Side-chain recognition between a minibinder and Spt4

The target was transcription elongation factor Spt4 from Candidatus Marsarchaeota: MPAKSSTLKACKVCKFLNPIKAVVCENCGAQKFSEAWSGLIIIYDPNNSQIARTLSITKRGKYALELY

The starting design was a 94-residue minibinder: SSSDDPEFLIEFFLLLNKLLGDNYAIDLNVGGSVEEAKGKVMDKKEILDFADDVEEEAKEEGDKKLARLARRFRRWVKRQKKPVHLVIEPVEED

Predicted starting complex, target first:
Amino acid sequence: MPAKSSTLKACKVCKFLNPIKAVVCENCGAQKFSEAWSGLIIIYDPNNSQIARTLSITKRGKYALELY
Amino acid sequence: SSSDDPEFLIEFFLLLNKLLGDNYAIDLNVGGSVEEAKGKVMDKKEILDFADDVEEEAKEEGDKKLARLARRFRRWVKRQKKPVHLVIEPVEED
Repeated sequence: MPAKSSTLKACKVCKFLNPIKAVVCENCGAQKFSEAWSGLIIIYDPNNSQIARTLSITKRGKYALELY
Repeated sequence: SSSDDPEFLIEFFLLLNKLLGDNYAIDLNVGGSVEEAKGKVMDKKEILDFADDVEEEAKEEGDKKLARLARRFRRWVKRQKKPVHLVIEPVEED
């Protein structure tokens, strides 16, 4: 089962994990989502997260590493 | 430059996430505060030991790619001059 959570979907623009019922991405405002994602990341401090730096993530929150 | 951002970490964390199951969220903090983290937080020494464990488990399962990435991750952590913390937060144990 590739879906990580039935309650979250990933923004196709920024990979931020949104509630399944979201109409717009809470992080970037895009309206394109994937329910097929993997690699669950939690960013508390984007200025000191190596994952956030590598992926150019600037806001705290949950992100997917890979979308399908 | 390749020395600025260790892109192999993304592949390592994808495979690590699969090894841990889909029940954990992960971050790698360098130089910052981890006081808001709600799960297990490993300091540098604990990360080096954890990376050894991941490499060993990967070898036992025949996953040579994960084993190689775990060893590379361990070397990268060992070379860091700033404090390093690995955050592993359970998704379903709140």

The site centred on the Spt4 strand from Leu40 to Ile43, its flanking loops, and a helix bearing Gln50, Ile51, Thr54 and Leu55. The binder's first strand ran alongside the target strand, joined to it by backbone hydrogen bonds. Its first helix lay against the target helix and target Leu65 and Glu66, while a binder loop and the third strand met target Tyr44.

All structures and changes in binding were computed by prediction, and none was measured in the laboratory. Each variant was made from, and compared with, the best design so far, called the reference.

1. For Asn17 to Tyr, predicted binding was steady. In the binder's first helix, Asn17 had rested against target Gly39. The tyrosine also reached target Ser38, Leu40 and Lys4, hydrogen bonding to the lysine. The wider contact brought no clear advantage, and the starting design remained the reference.

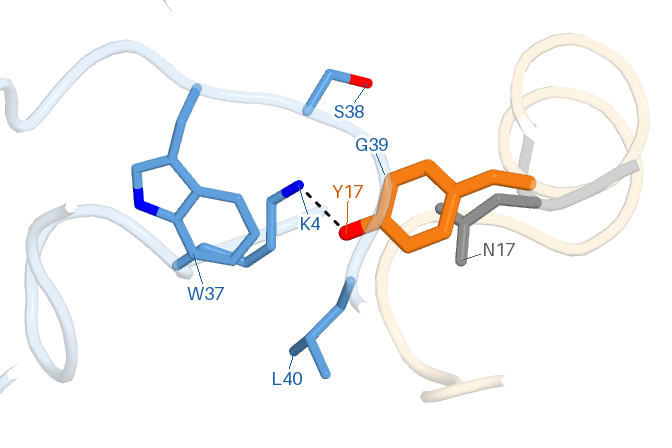
Asn17 to Tyr near target Lys4 and Trp37 to Leu40, with the old side chain gray, the new one orange and target residues blue. The close-ups each come from a single predicted structure, whose polar contacts are dashed; only those that persist from model to model count as bonds in the text.

2. The model indicated impaired binding for Asp27 to Glu. This first-strand residue kept its hydrogen bond to target Ser49, and the longer side chain added contact with target Ile42, Ile43 and Tyr44, including a bond to the tyrosine's backbone. Pressing a carboxylate against largely nonpolar residues may have cost more in lost hydration than the contacts returned.

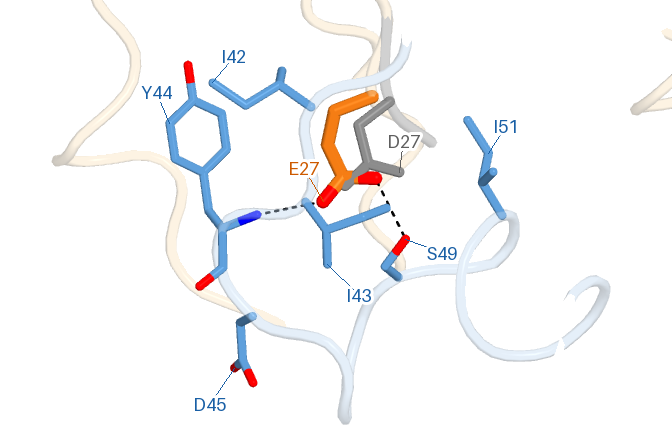
Asp27 to Glu, with target Ile42 to Asp45, Ser49 and Ile51.

3. With Ile26 changed to Asp, predicted binding was far weaker than for the reference. The isoleucine's backbone had paired with target Leu40 and Ile42. The aspartate kept only the link to Leu40, and the binder shifted on the target. Aspartate is charged and a poor strand former, so it probably unsettled the pairing of the strands.

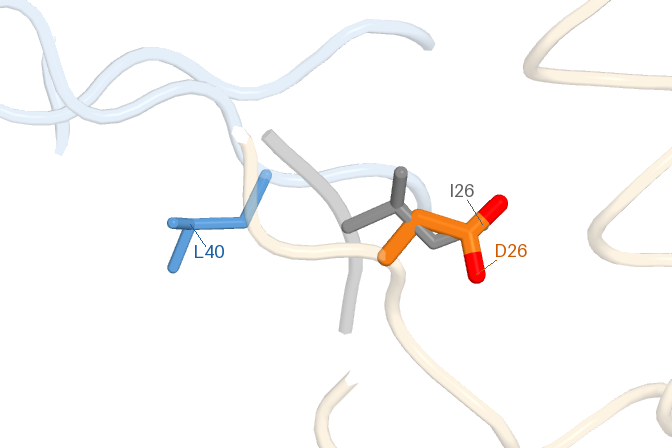
Ile26 to Asp beside target Leu40, with the old binder laid onto the new pose.

4. For predicted binding, Asp4 to Gly was detrimental. Neither residue, in the binder's amino-terminal loop, made lasting contact with Spt4, and elsewhere binder Asn17 gained a hydrogen bond to the backbone of target Leu40. The contacts did not explain the loss.

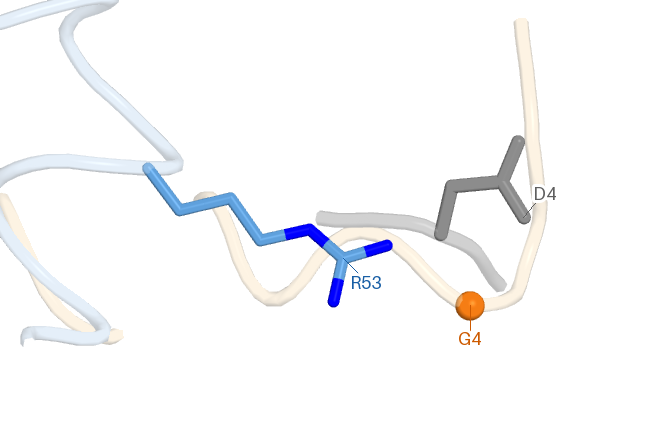
Asp4 to Gly, with target Arg53.

5. When Asp22 was changed to Trp, predicted affinity fell. The loop aspartate had only grazed target Met1 and Lys4, whereas the indole settled against target Ser38. A small polar partner may have offered too little to compensate for placing a large hydrophobic group in this loop.

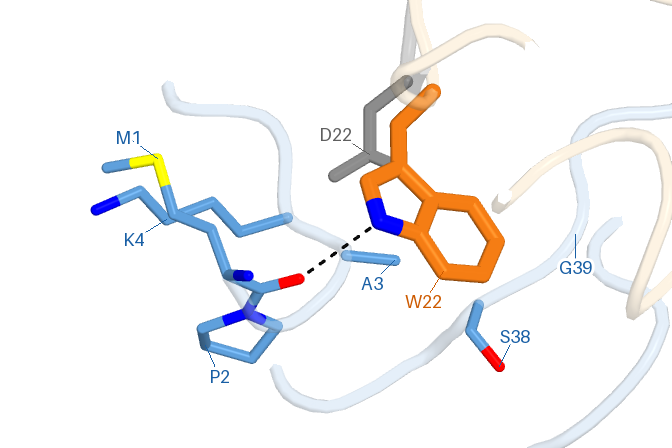
Asp22 to Trp, with target Met1 to Lys4, Ser38 and Gly39.

6. For Phe13 to Tyr, computed binding was about level, and the edit was not kept. Either ring extended from the first helix to target Ile51. The added hydroxyl seemed tolerated, although binder Pro6 lost contact with target Gln50, as did binder Ile10 with target Leu65.

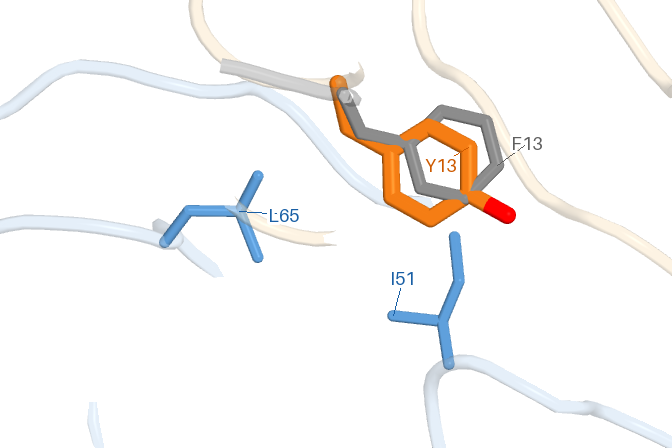
Phe13 to Tyr, with target Ile51 and Leu65.

7. The prediction for Pro6 to Val was impaired binding. Both residues lay against target Gln50, so the contacts gave no reason. Proline restricts the backbone, and that stiffness may have been useful just ahead of the first helix.

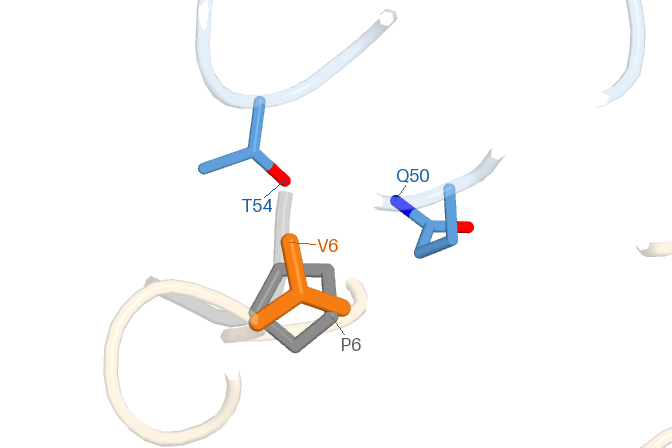
Pro6 to Val, with target Gln50 and Thr54.

8. With Glu36 changed to Val, modelled binding was stronger than for the reference. The loop glutamate had touched target Tyr44 and formed a salt bridge with target Arg60. Valine kept only the tyrosine contact, while binder Ala37 stopped packing against that residue. A compact nonpolar group plausibly suited the aromatic ring better, and exposed salt bridges often contribute little. This variant became the reference.

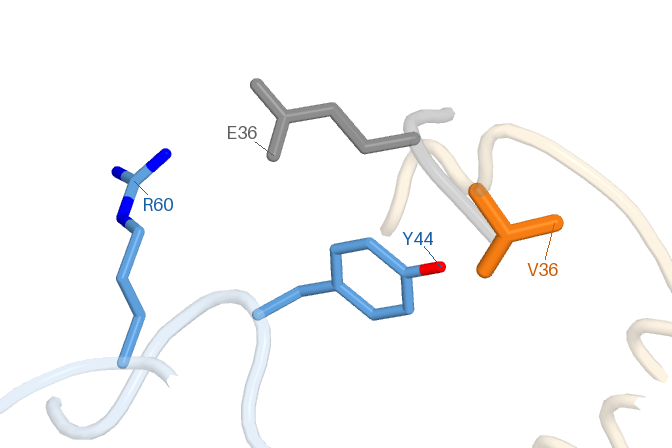
Glu36 to Val, with target Tyr44 and Arg60.

9. For predicted binding, Ile26 to Phe was beneficial. The backbone bonds to target Leu40 and Ile42 persisted. Elsewhere, binder Asp22 gained a hydrogen bond to the backbone of target Gly39, and binder Val87 met target Tyr44. The ring itself gained no target contact, so it may have acted by adjusting how the strand was seated. Phe26 joined Val36 in the reference.

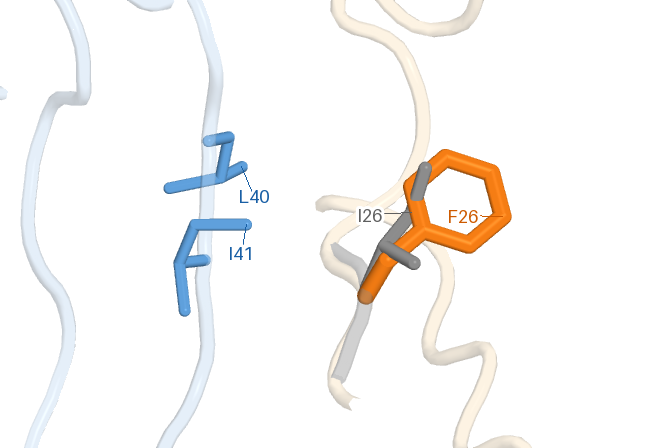
Ile26 to Phe, with target Leu40 and Ile41.

10. When Glu93 was changed to Asp, predicted affinity held. The glutamate, near the binder's carboxyl terminus, had no persistent partner, and the aspartate merely brushed target Thr7. Shortening a peripheral side chain while keeping its charge apparently mattered little, and Glu93 stayed.

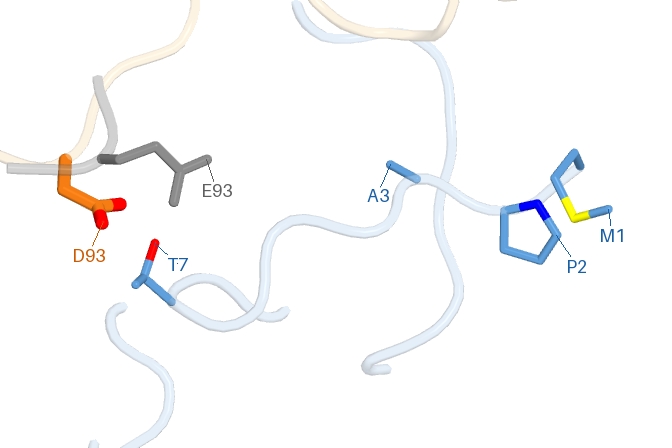
Glu93 to Asp, with target Met1 to Ala3 and Thr7.

11. For Phe13 to Trp, computed binding was lower. The indole still met target Ile51, but binder Pro6 left target Gln50, and binder Asn17 and Asp22 lost their hydrogen bonds to the target backbone. Since tyrosine had been tolerated, the bulkier double ring may have nudged the helix out of position.

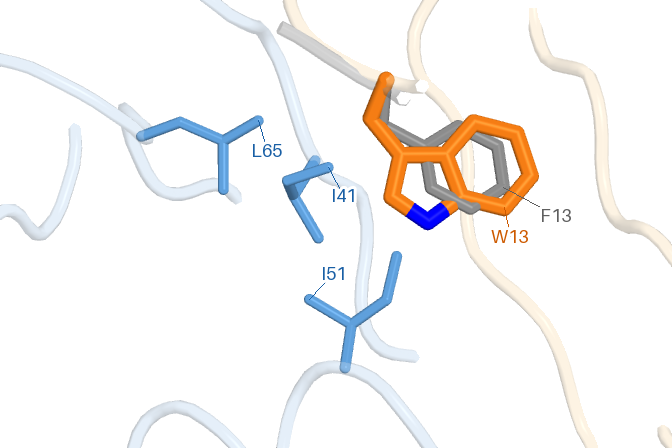
Phe13 to Trp, with target Ile41, Ile51 and Leu65.

12. The model indicated essentially unaltered binding for Ala37 to Gly. This loop residue bonded to target Tyr44 through its backbone, which glycine did as well, although binder Asp22 lost its bond to target Gly39. The methyl group appeared dispensable, but the reference was unchanged.

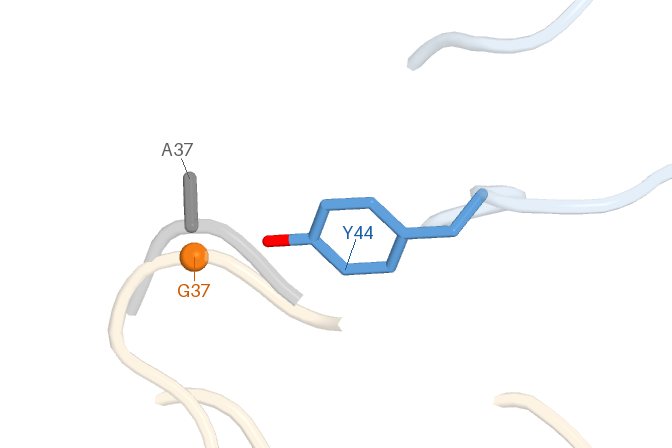
Ala37 to Gly, with target Tyr44.

13. With Glu35 changed to Lys, predicted binding was about the same as for the reference. Both loop residues only skimmed target Tyr44, probably too slight an encounter for the reversed charge to count. The edit was not carried forward.

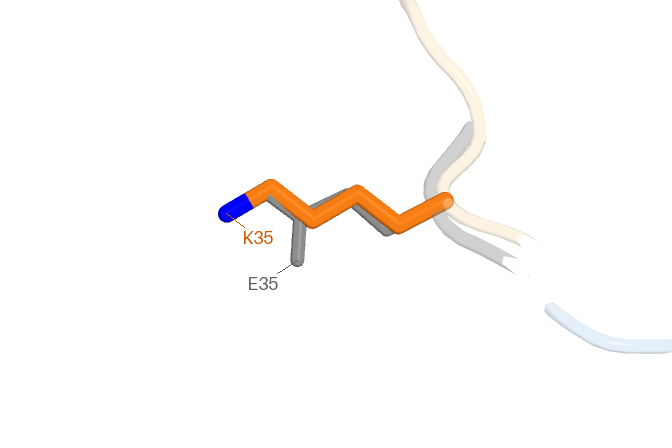
Glu35 to Lys, with no target residue close enough to be drawn.

14. For modelled binding, Asn17 to Tyr, now alongside Val36 and Phe26, was beneficial. The asparagine had touched target Gly39 and bonded to the backbone of target Leu40. Tyrosine gave up that bond and spread across target Ser38, Gly39 and Leu40, where the glycine's lack of a side chain may leave room for a ring. The same edit had been neutral in variant 1, so its value seemed to depend on the intervening edits. This variant became the reference.

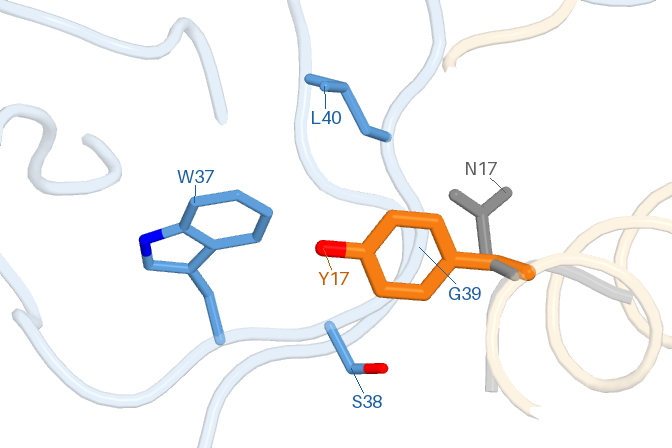
Asn17 to Tyr, with target Trp37 to Leu40.

15. When Asp27 to Glu was introduced into this reference, predicted affinity fell. The aspartate had touched target Ile43 and hydrogen bonded to target Ser49. Glutamate again reached across target Ile42 to Tyr44, this time losing the serine bond, while binder Ala37 and Val87 lost their hold on the tyrosine. A loss in both backgrounds suggested that the shorter acid fitted better.

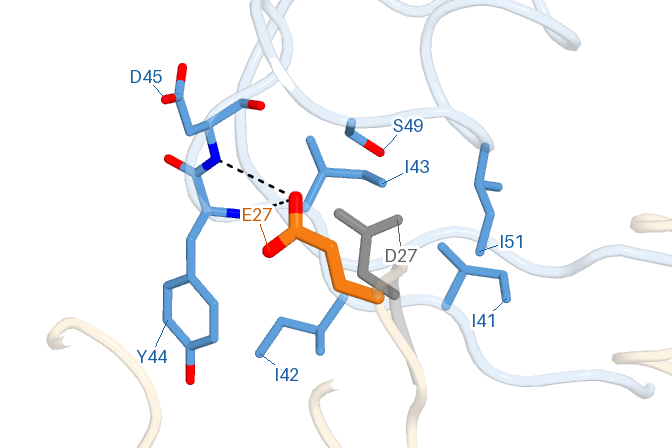
Asp27 to Glu, with target Ile41 to Asp45, Ser49 and Ile51.

16. For Gly31 to Ser, predicted binding was steady. In the loop after the first strand, serine turned a glancing contact with target Asn48 into a hydrogen bond, while binder Val87 parted from target Tyr44. The new bond may simply have replaced one to water, and Gly31 stayed.

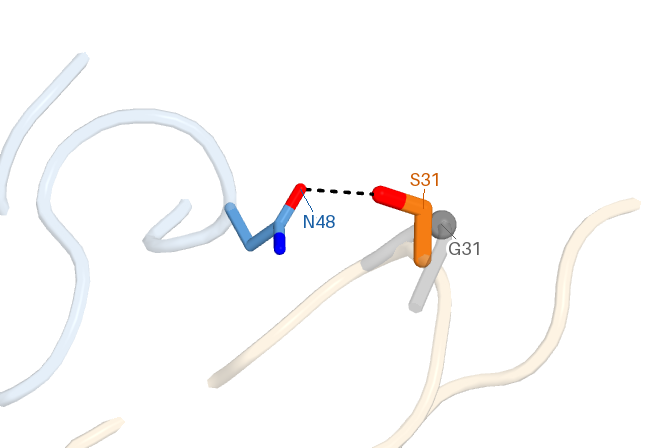
Gly31 to Ser, with target Asn48.

The best design was variant 14, which carried Tyr17, Phe26 and Val36. Its interface was modelled with confidence, and its predicted binding was far better than that of the starting design.

Its sequence was: SSSDDPEFLIEFFLLLYKLLGDNYAFDLNVGGSVEVAKGKVMDKKEILDFADDVEEEAKEEGDKKLARLARRFRRWVKRQKKPVHLVIEPVEED

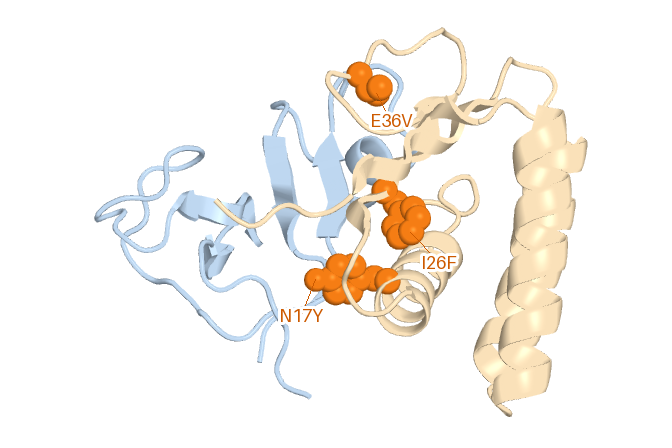
The final complex, with Spt4 pale blue, the binder pale orange and the side chains that differ from the start as orange spheres.

The predictions favored a binder whose strand paired through its backbone with target Leu40 and Ile42 at position 26, and continued to target Gln50 and Asn48 at positions 28 and 30. Position 26 called for a hydrophobic residue, with Phe ahead of Ile, and position 27 for the short Asp beside target Ser49. On the binder's helix, Ile10 covered the nonpolar patch around target Ile51, Leu55 and Leu65, though it was never varied. A single aromatic ring suited position 13, and Tyr17 over target Gly39 helped once Phe26 and Val36 were present. Against target Tyr44, nonpolar Val was preferred to Glu at position 36.

The predictions disfavored Asp at binder position 26 most strongly, and also Glu at 27, Trp at 13 or 22, Gly at 4 and Val at 6. The edits at loop positions 31, 35, 37 and 93 made little difference. Extra contacts alone were a poor guide: the favored designs kept the strand pairing intact and placed nonpolar or aromatic side chains of suitable size on and around it.